Engineer: The target is a bacterial DNA repair protein: MNSLKYKGYIARIDFDPEDEIFVGRVVGIKDIIGFHGESAKELRQAFEEAVDHYLASCKELNIKPQKSFSGKFVIRLSPEIHEKVALAAAETHKSLNSWIEDVLRTHVKVT

The starting antibody Fv, numbered sequentially along each chain, is: VH: EVQLVESGGDLVKPGGSLKLSCAASGFTFKYYYMSWVRQTPDKRLEWVATIYSSRGRTYYPDSVKGRFTISRDNAKNTLYLQMSSLKSEDSAMYYCARSYYYYSIYFDYWGQGTLVTVSA VL: DIVMTQSPSSLTVTAGEKVTMSCTSSQSLFYYFWGINLLTWYQQKPGQPPKVLIYWGDTRYSGVPDRFTGSGSGTDFTLTISSVQAEDLAVYYCQNTKSRYTTFGGGTKLELK

Analyst: All structures and outcomes here are computed predictions, unverified by measurement.

Engineer: Would one expect VH Y52K and R55T with VL F33L to weaken binding relative to the starting template?

Analyst: No, comparable binding is expected. In CDR-H2, the salt bridge to target E42 passes from position 55 to the new lysine. In CDR-L1, leucine touches target D14 and V23 but covers less of the strands than phenylalanine. The template stays.

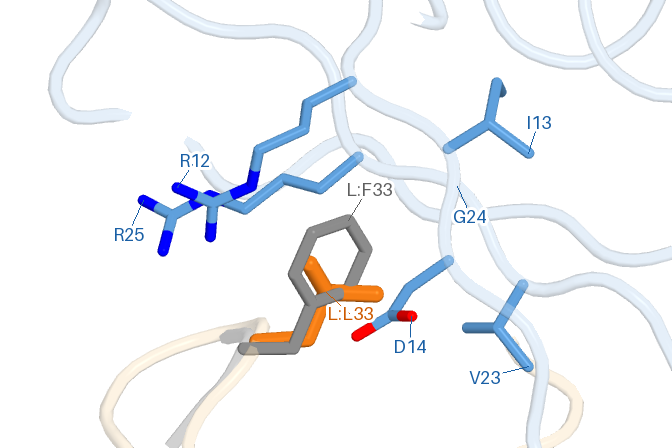
VL F33L near target D14, V23 and R25, with the old side chain gray, the new orange and target residues blue. Dashes in these pictures mark polar contacts in a single prediction; a bond that most other predictions lack is treated as absent in the text.

Engineer: With VH Y31A and R57S plus VL R100F, would the binder hold on more firmly?

Analyst: No, about as firmly, by prediction. Salt bridges to target E42 and E38 go, and packing on target H53 fades. New contacts may compensate: VL F100 meets target H36, while VH Y32 and Y33 hydrogen-bond to target E60 and E49.

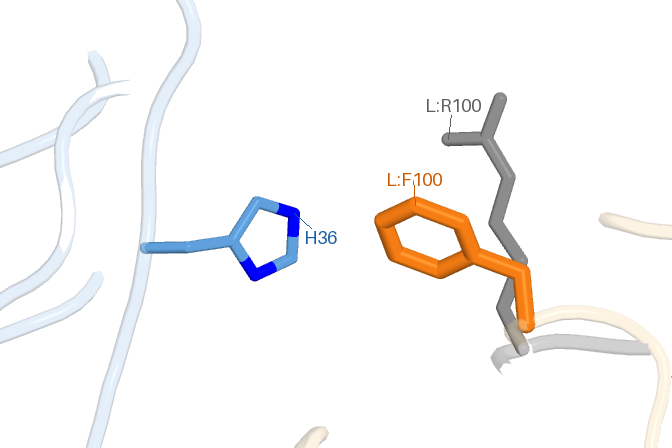
VL R100F beside target H36, with the old binder overlaid on the new pose.

Engineer: Do VH Y31L and Y52T compromise binding?

Analyst: No, they are predicted to match the template. The CDR-H1 leucine rests on target D52 instead of H53, and the threonine, like the tyrosine it replaces, only grazes the target.

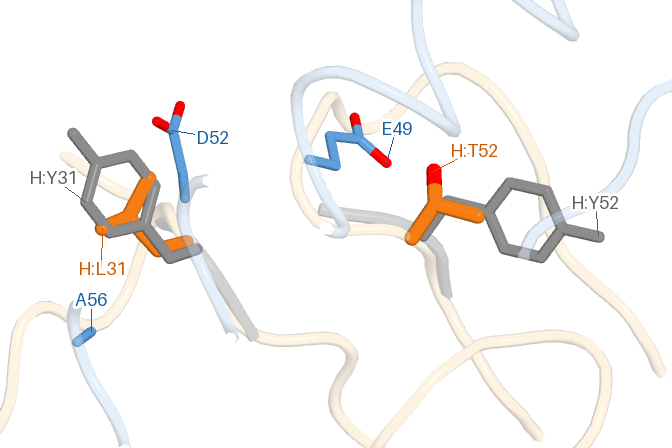
VH Y31L and Y52T near target E49, D52 and A56, with the old binder overlaid on the new pose.

Engineer: Is VH Y31D with R57K likely to gain or lose affinity?

Analyst: Neither; computed affinity holds. Aspartate gives up the packing on target H53, and lysine, though still positive, loses the bridge to target E42. Both contacts appear dispensable.

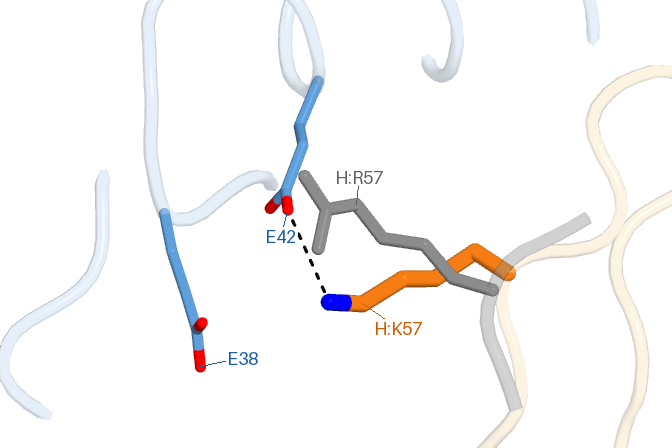
VH R57K near target E38 and E42, with the old binder overlaid on the new pose.

Engineer: Do VH Y33H and Y103K bring about stronger predicted binding?

Analyst: No, modelled binding matches the template, still the starting design. Histidine loses a marginal contact with target H36. In CDR-H3, lysine exchanges tyrosine's hydrogen bond and packing at target D16 for salt bridges to target D16 and D19, apparently an even trade.

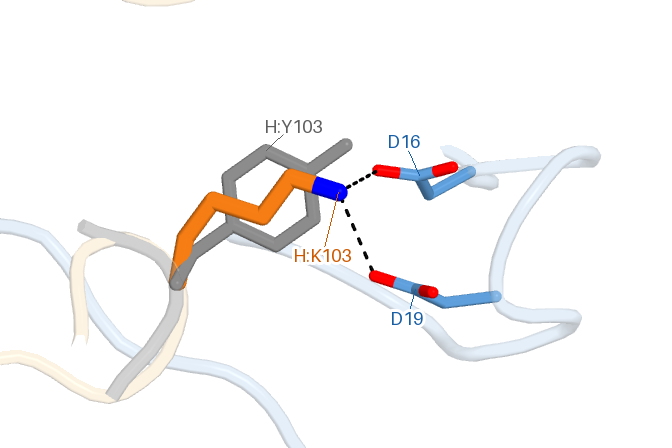
VH Y103K beside target D16 and D19.

Engineer: Would VL W34Y with K98R be expected to bind less well than the template?

Analyst: No, better binding is predicted, and this becomes the template. The CDR-L1 tyrosine keeps most of tryptophan's contacts and adds a hydrogen bond to the target G24 backbone. In CDR-L3, lysine only brushes target D19, whereas arginine's broad charged group bridges target D16, E18 and D19. The pose also shifts, so neither edit earns sole credit.

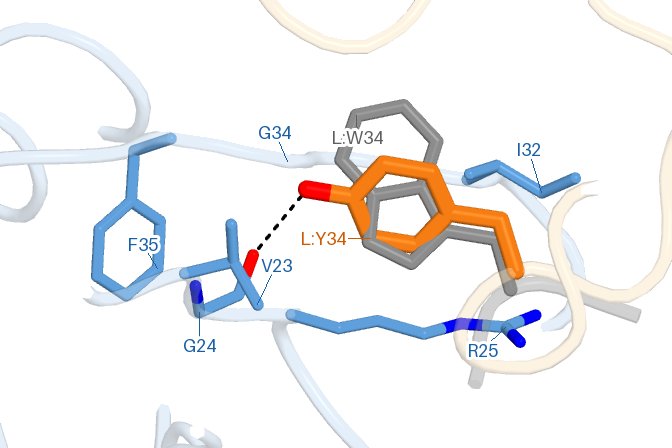
VL W34Y among target G24, R25, I32 and G34.

Engineer: Would VH S54N and Y101F with VL F33D give a firmer hold?

Analyst: No, a far weaker one is predicted. No reliable pose emerges, so the new contacts are unknown. In the template, VL F33 lies across target R12 to D14 and V23 to R25, and replacing that ring with a negative charge near target D14 is plausibly costly. The VH S54 hydrogen bond to target E49 may suffer too.

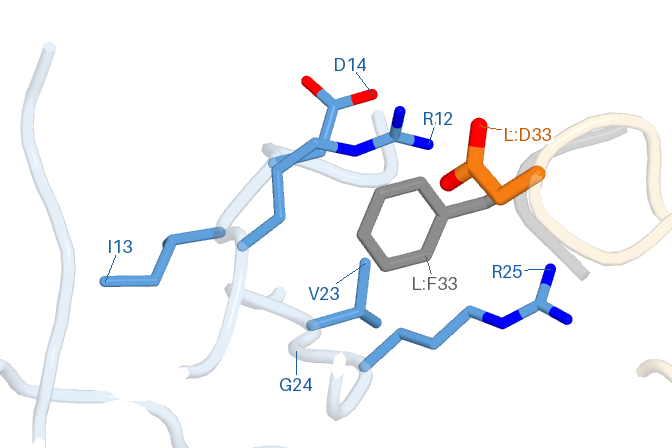
VL F33D near target R12, D14, V23 and R25, with the variant overlaid on the earlier pose.

Engineer: Do VH Y31R, S53R and Y102H compromise binding?

Analyst: No, predicted binding is level, and the template stays. VH R53 turns a hydrogen bond with target E49 into a salt bridge, and VH H102 adds hydrogen bonds to target H36. VH R31, however, loses most of tyrosine's packing on target D52, H53 and A56, perhaps cancelling those gains.

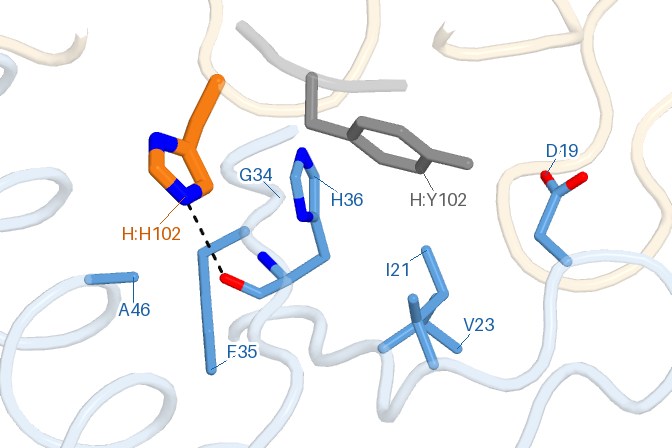
VH Y102H near target I21, F35 and H36.

Engineer: Assess whether VH Y52R with VL I36L gains or loses affinity.

Analyst: It is expected to gain, and both edits join the template. Where tyrosine contacts target H36, arginine bonds to that residue's backbone and bridges target E42 and E49; the earlier lysine bridges only E42. Leucine sits on target I32 just as isoleucine does, so arginine seems the likelier contributor, though no trial isolates it.

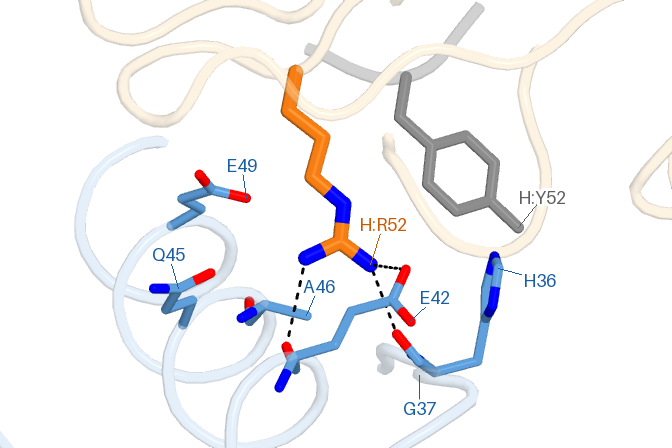
VH Y52R among target H36, E42 and E49.

Engineer: Do VH Y103V and VL Y34R strengthen binding?

Analyst: No, predicted binding weakens greatly, leaving no dependable pose. In the template, VH Y103 leans on target H36, while VL Y34 covers target R25, I32 and G34 and bonds to the strands' backbone. Valine may be too short, and arginine may be repelled by target R25.

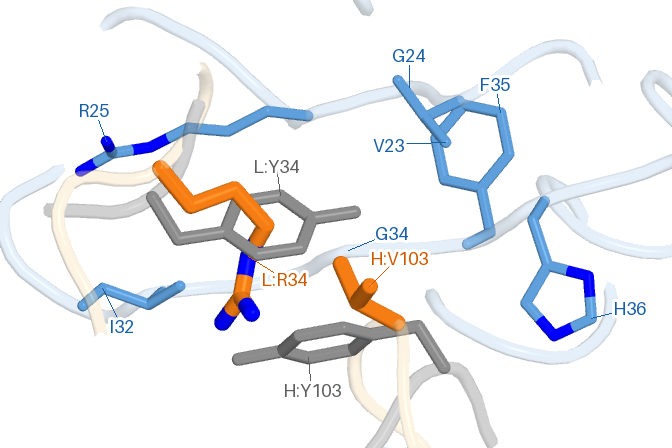
VL Y34R and VH Y103V near target R25, I32, G34 and H36.

Engineer: Would one expect VH Y31K, Y32F and Y100L to bind less well than the template?

Analyst: Yes, far weaker binding is predicted. Lysine gains a bridge to target D52, but phenylalanine lacks the hydroxyl that bonds to target E60, and leucine scarcely reaches target H53, where tyrosine packs. The bridge from VH R98 to target E60 and some packing on target E49 also disappear.

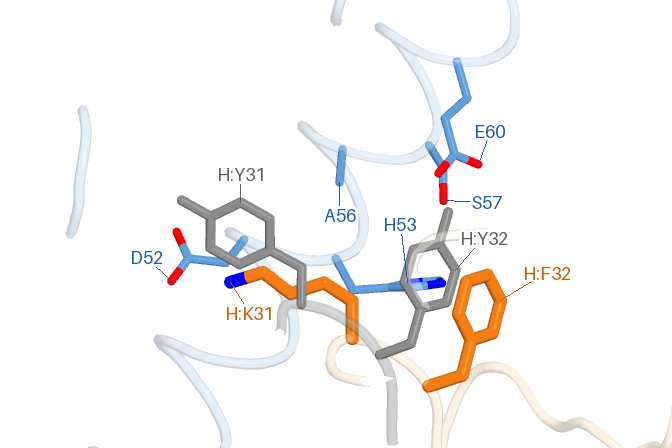
VH Y31K and Y32F near target D52, H53 and E60.

Engineer: With VH R55S and Y103F, would the binder grip more firmly?

Analyst: Yes, more firmly in the prediction, making this the template. The small serine keeps the contact with target Q45 and adds hydrogen bonds to target E49, while the ring at VH 103 moves from target H36 to G34. A closer fit may outweigh VH R52 losing both salt bridges.

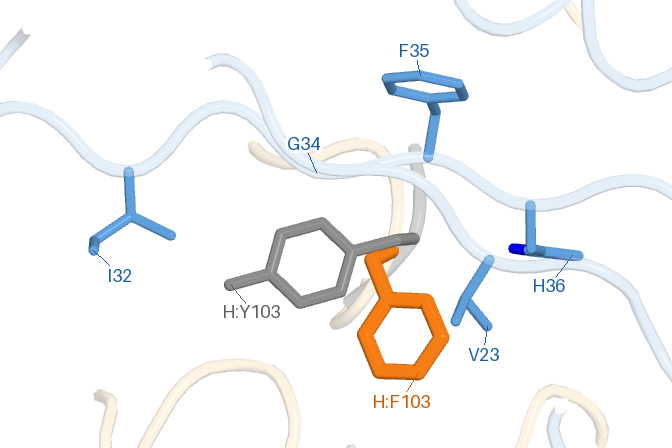
VH Y103F near target G34 and H36.

Engineer: Do VH Y31R and Y32T with VL Y31W compromise binding?

Analyst: No, computed binding is similar, so the template stands. Arginine bridges target D52, and tryptophan extends the packing to target I21. Target E60 loses its links to VH positions 32 and 98 but gains VH T28 as a partner, which may cushion the loss.

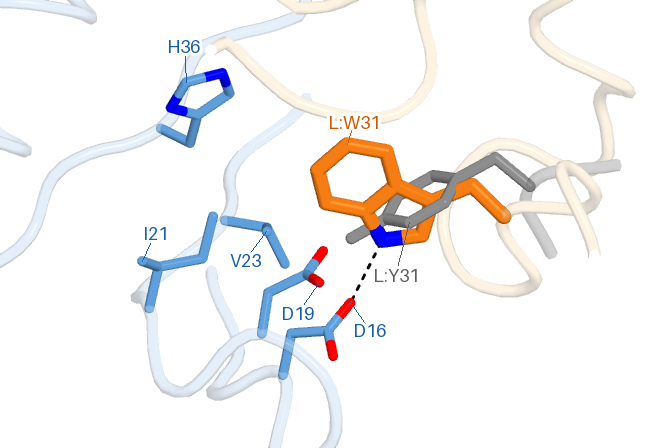
VL Y31W beside target D16, I21 and V23.

Engineer: Are VH R57I, Y101H and Y102P likely to raise or lower affinity?

Analyst: They are predicted to raise it, and all enter the template. Isoleucine still rests on target E42 but forfeits the bridges to target E38 and E42. Histidine remains peripheral, and proline keeps packing on target A50 and H53, though not E49. These contacts don't explain the gain; proline might stiffen CDR-H3.

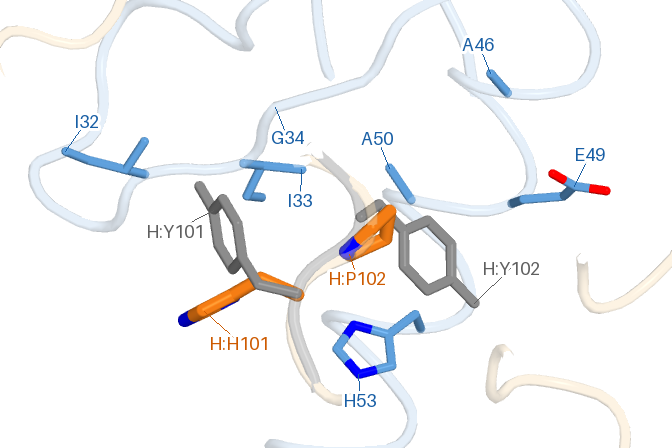
VH Y102P and Y101H near target I32, A50 and H53.

Engineer: Are VH H101T and F103M expected to produce stronger binding?

Analyst: No, modelled binding matches the template, and neither is kept. Threonine only skims target H53, and methionine covers target I32 and G34 as phenylalanine does, suggesting either hydrophobic side chain serves.

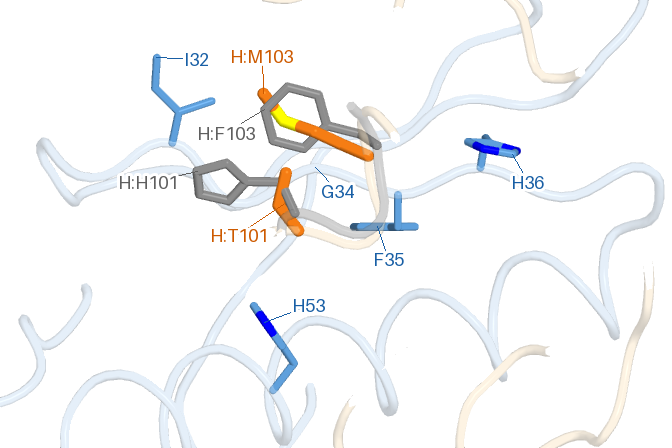
VH F103M and H101T near target I32, G34 and H53.

Engineer: Which design is best overall?

Analyst: The one carrying VH Y52R, R55S, R57I, Y101H, Y102P and Y103F with VL W34Y, I36L and K98R. It is predicted to bind far better than the start, with a confidently modelled interface: VH: EVQLVESGGDLVKPGGSLKLSCAASGFTFKYYYMSWVRQTPDKRLEWVATIRSSSGITYYPDSVKGRFTISRDNAKNTLYLQMSSLKSEDSAMYYCARSYHPFSIYFDYWGQGTLVTVSA VL: DIVMTQSPSSLTVTAGEKVTMSCTSSQSLFYYFYGLNLLTWYQQKPGQPPKVLIYWGDTRYSGVPDRFTGSGSGTDFTLTISSVQAEDLAVYYCQNTRSRYTTFGGGTKLELK

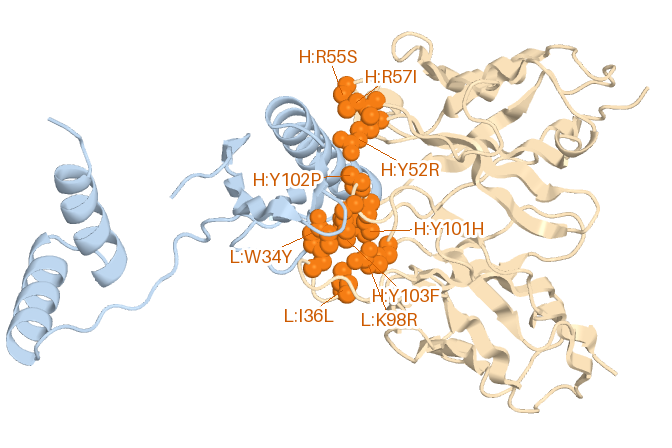
The final complex, with the target pale blue, the binder pale orange and side chains that differ from the start as orange spheres.

Engineer: What does this target want from a binder?

Analyst: The predictions favor aromatic rings at VL 33 and 34 against the target's strands, though leucine is tolerated at 33, and sizeable hydrophobic groups at VL 36, VL 56 and VH 103 around target I32. Arginine at VL 98 suits the acidic patch around target D19, and at VH 52 it reaches target H36. Along the helix, they favor hydroxyls at VH 33, 54 and 55 for target E49, a partner for target E60, and VH Y100 and P102 beside target H53.

They disfavor combinations that put charge at VL 33 or 34, or that strip contacts from target H53 and E60 together, though grouped edits leave individual blame uncertain. Extra salt bridges do not reliably improve predicted binding.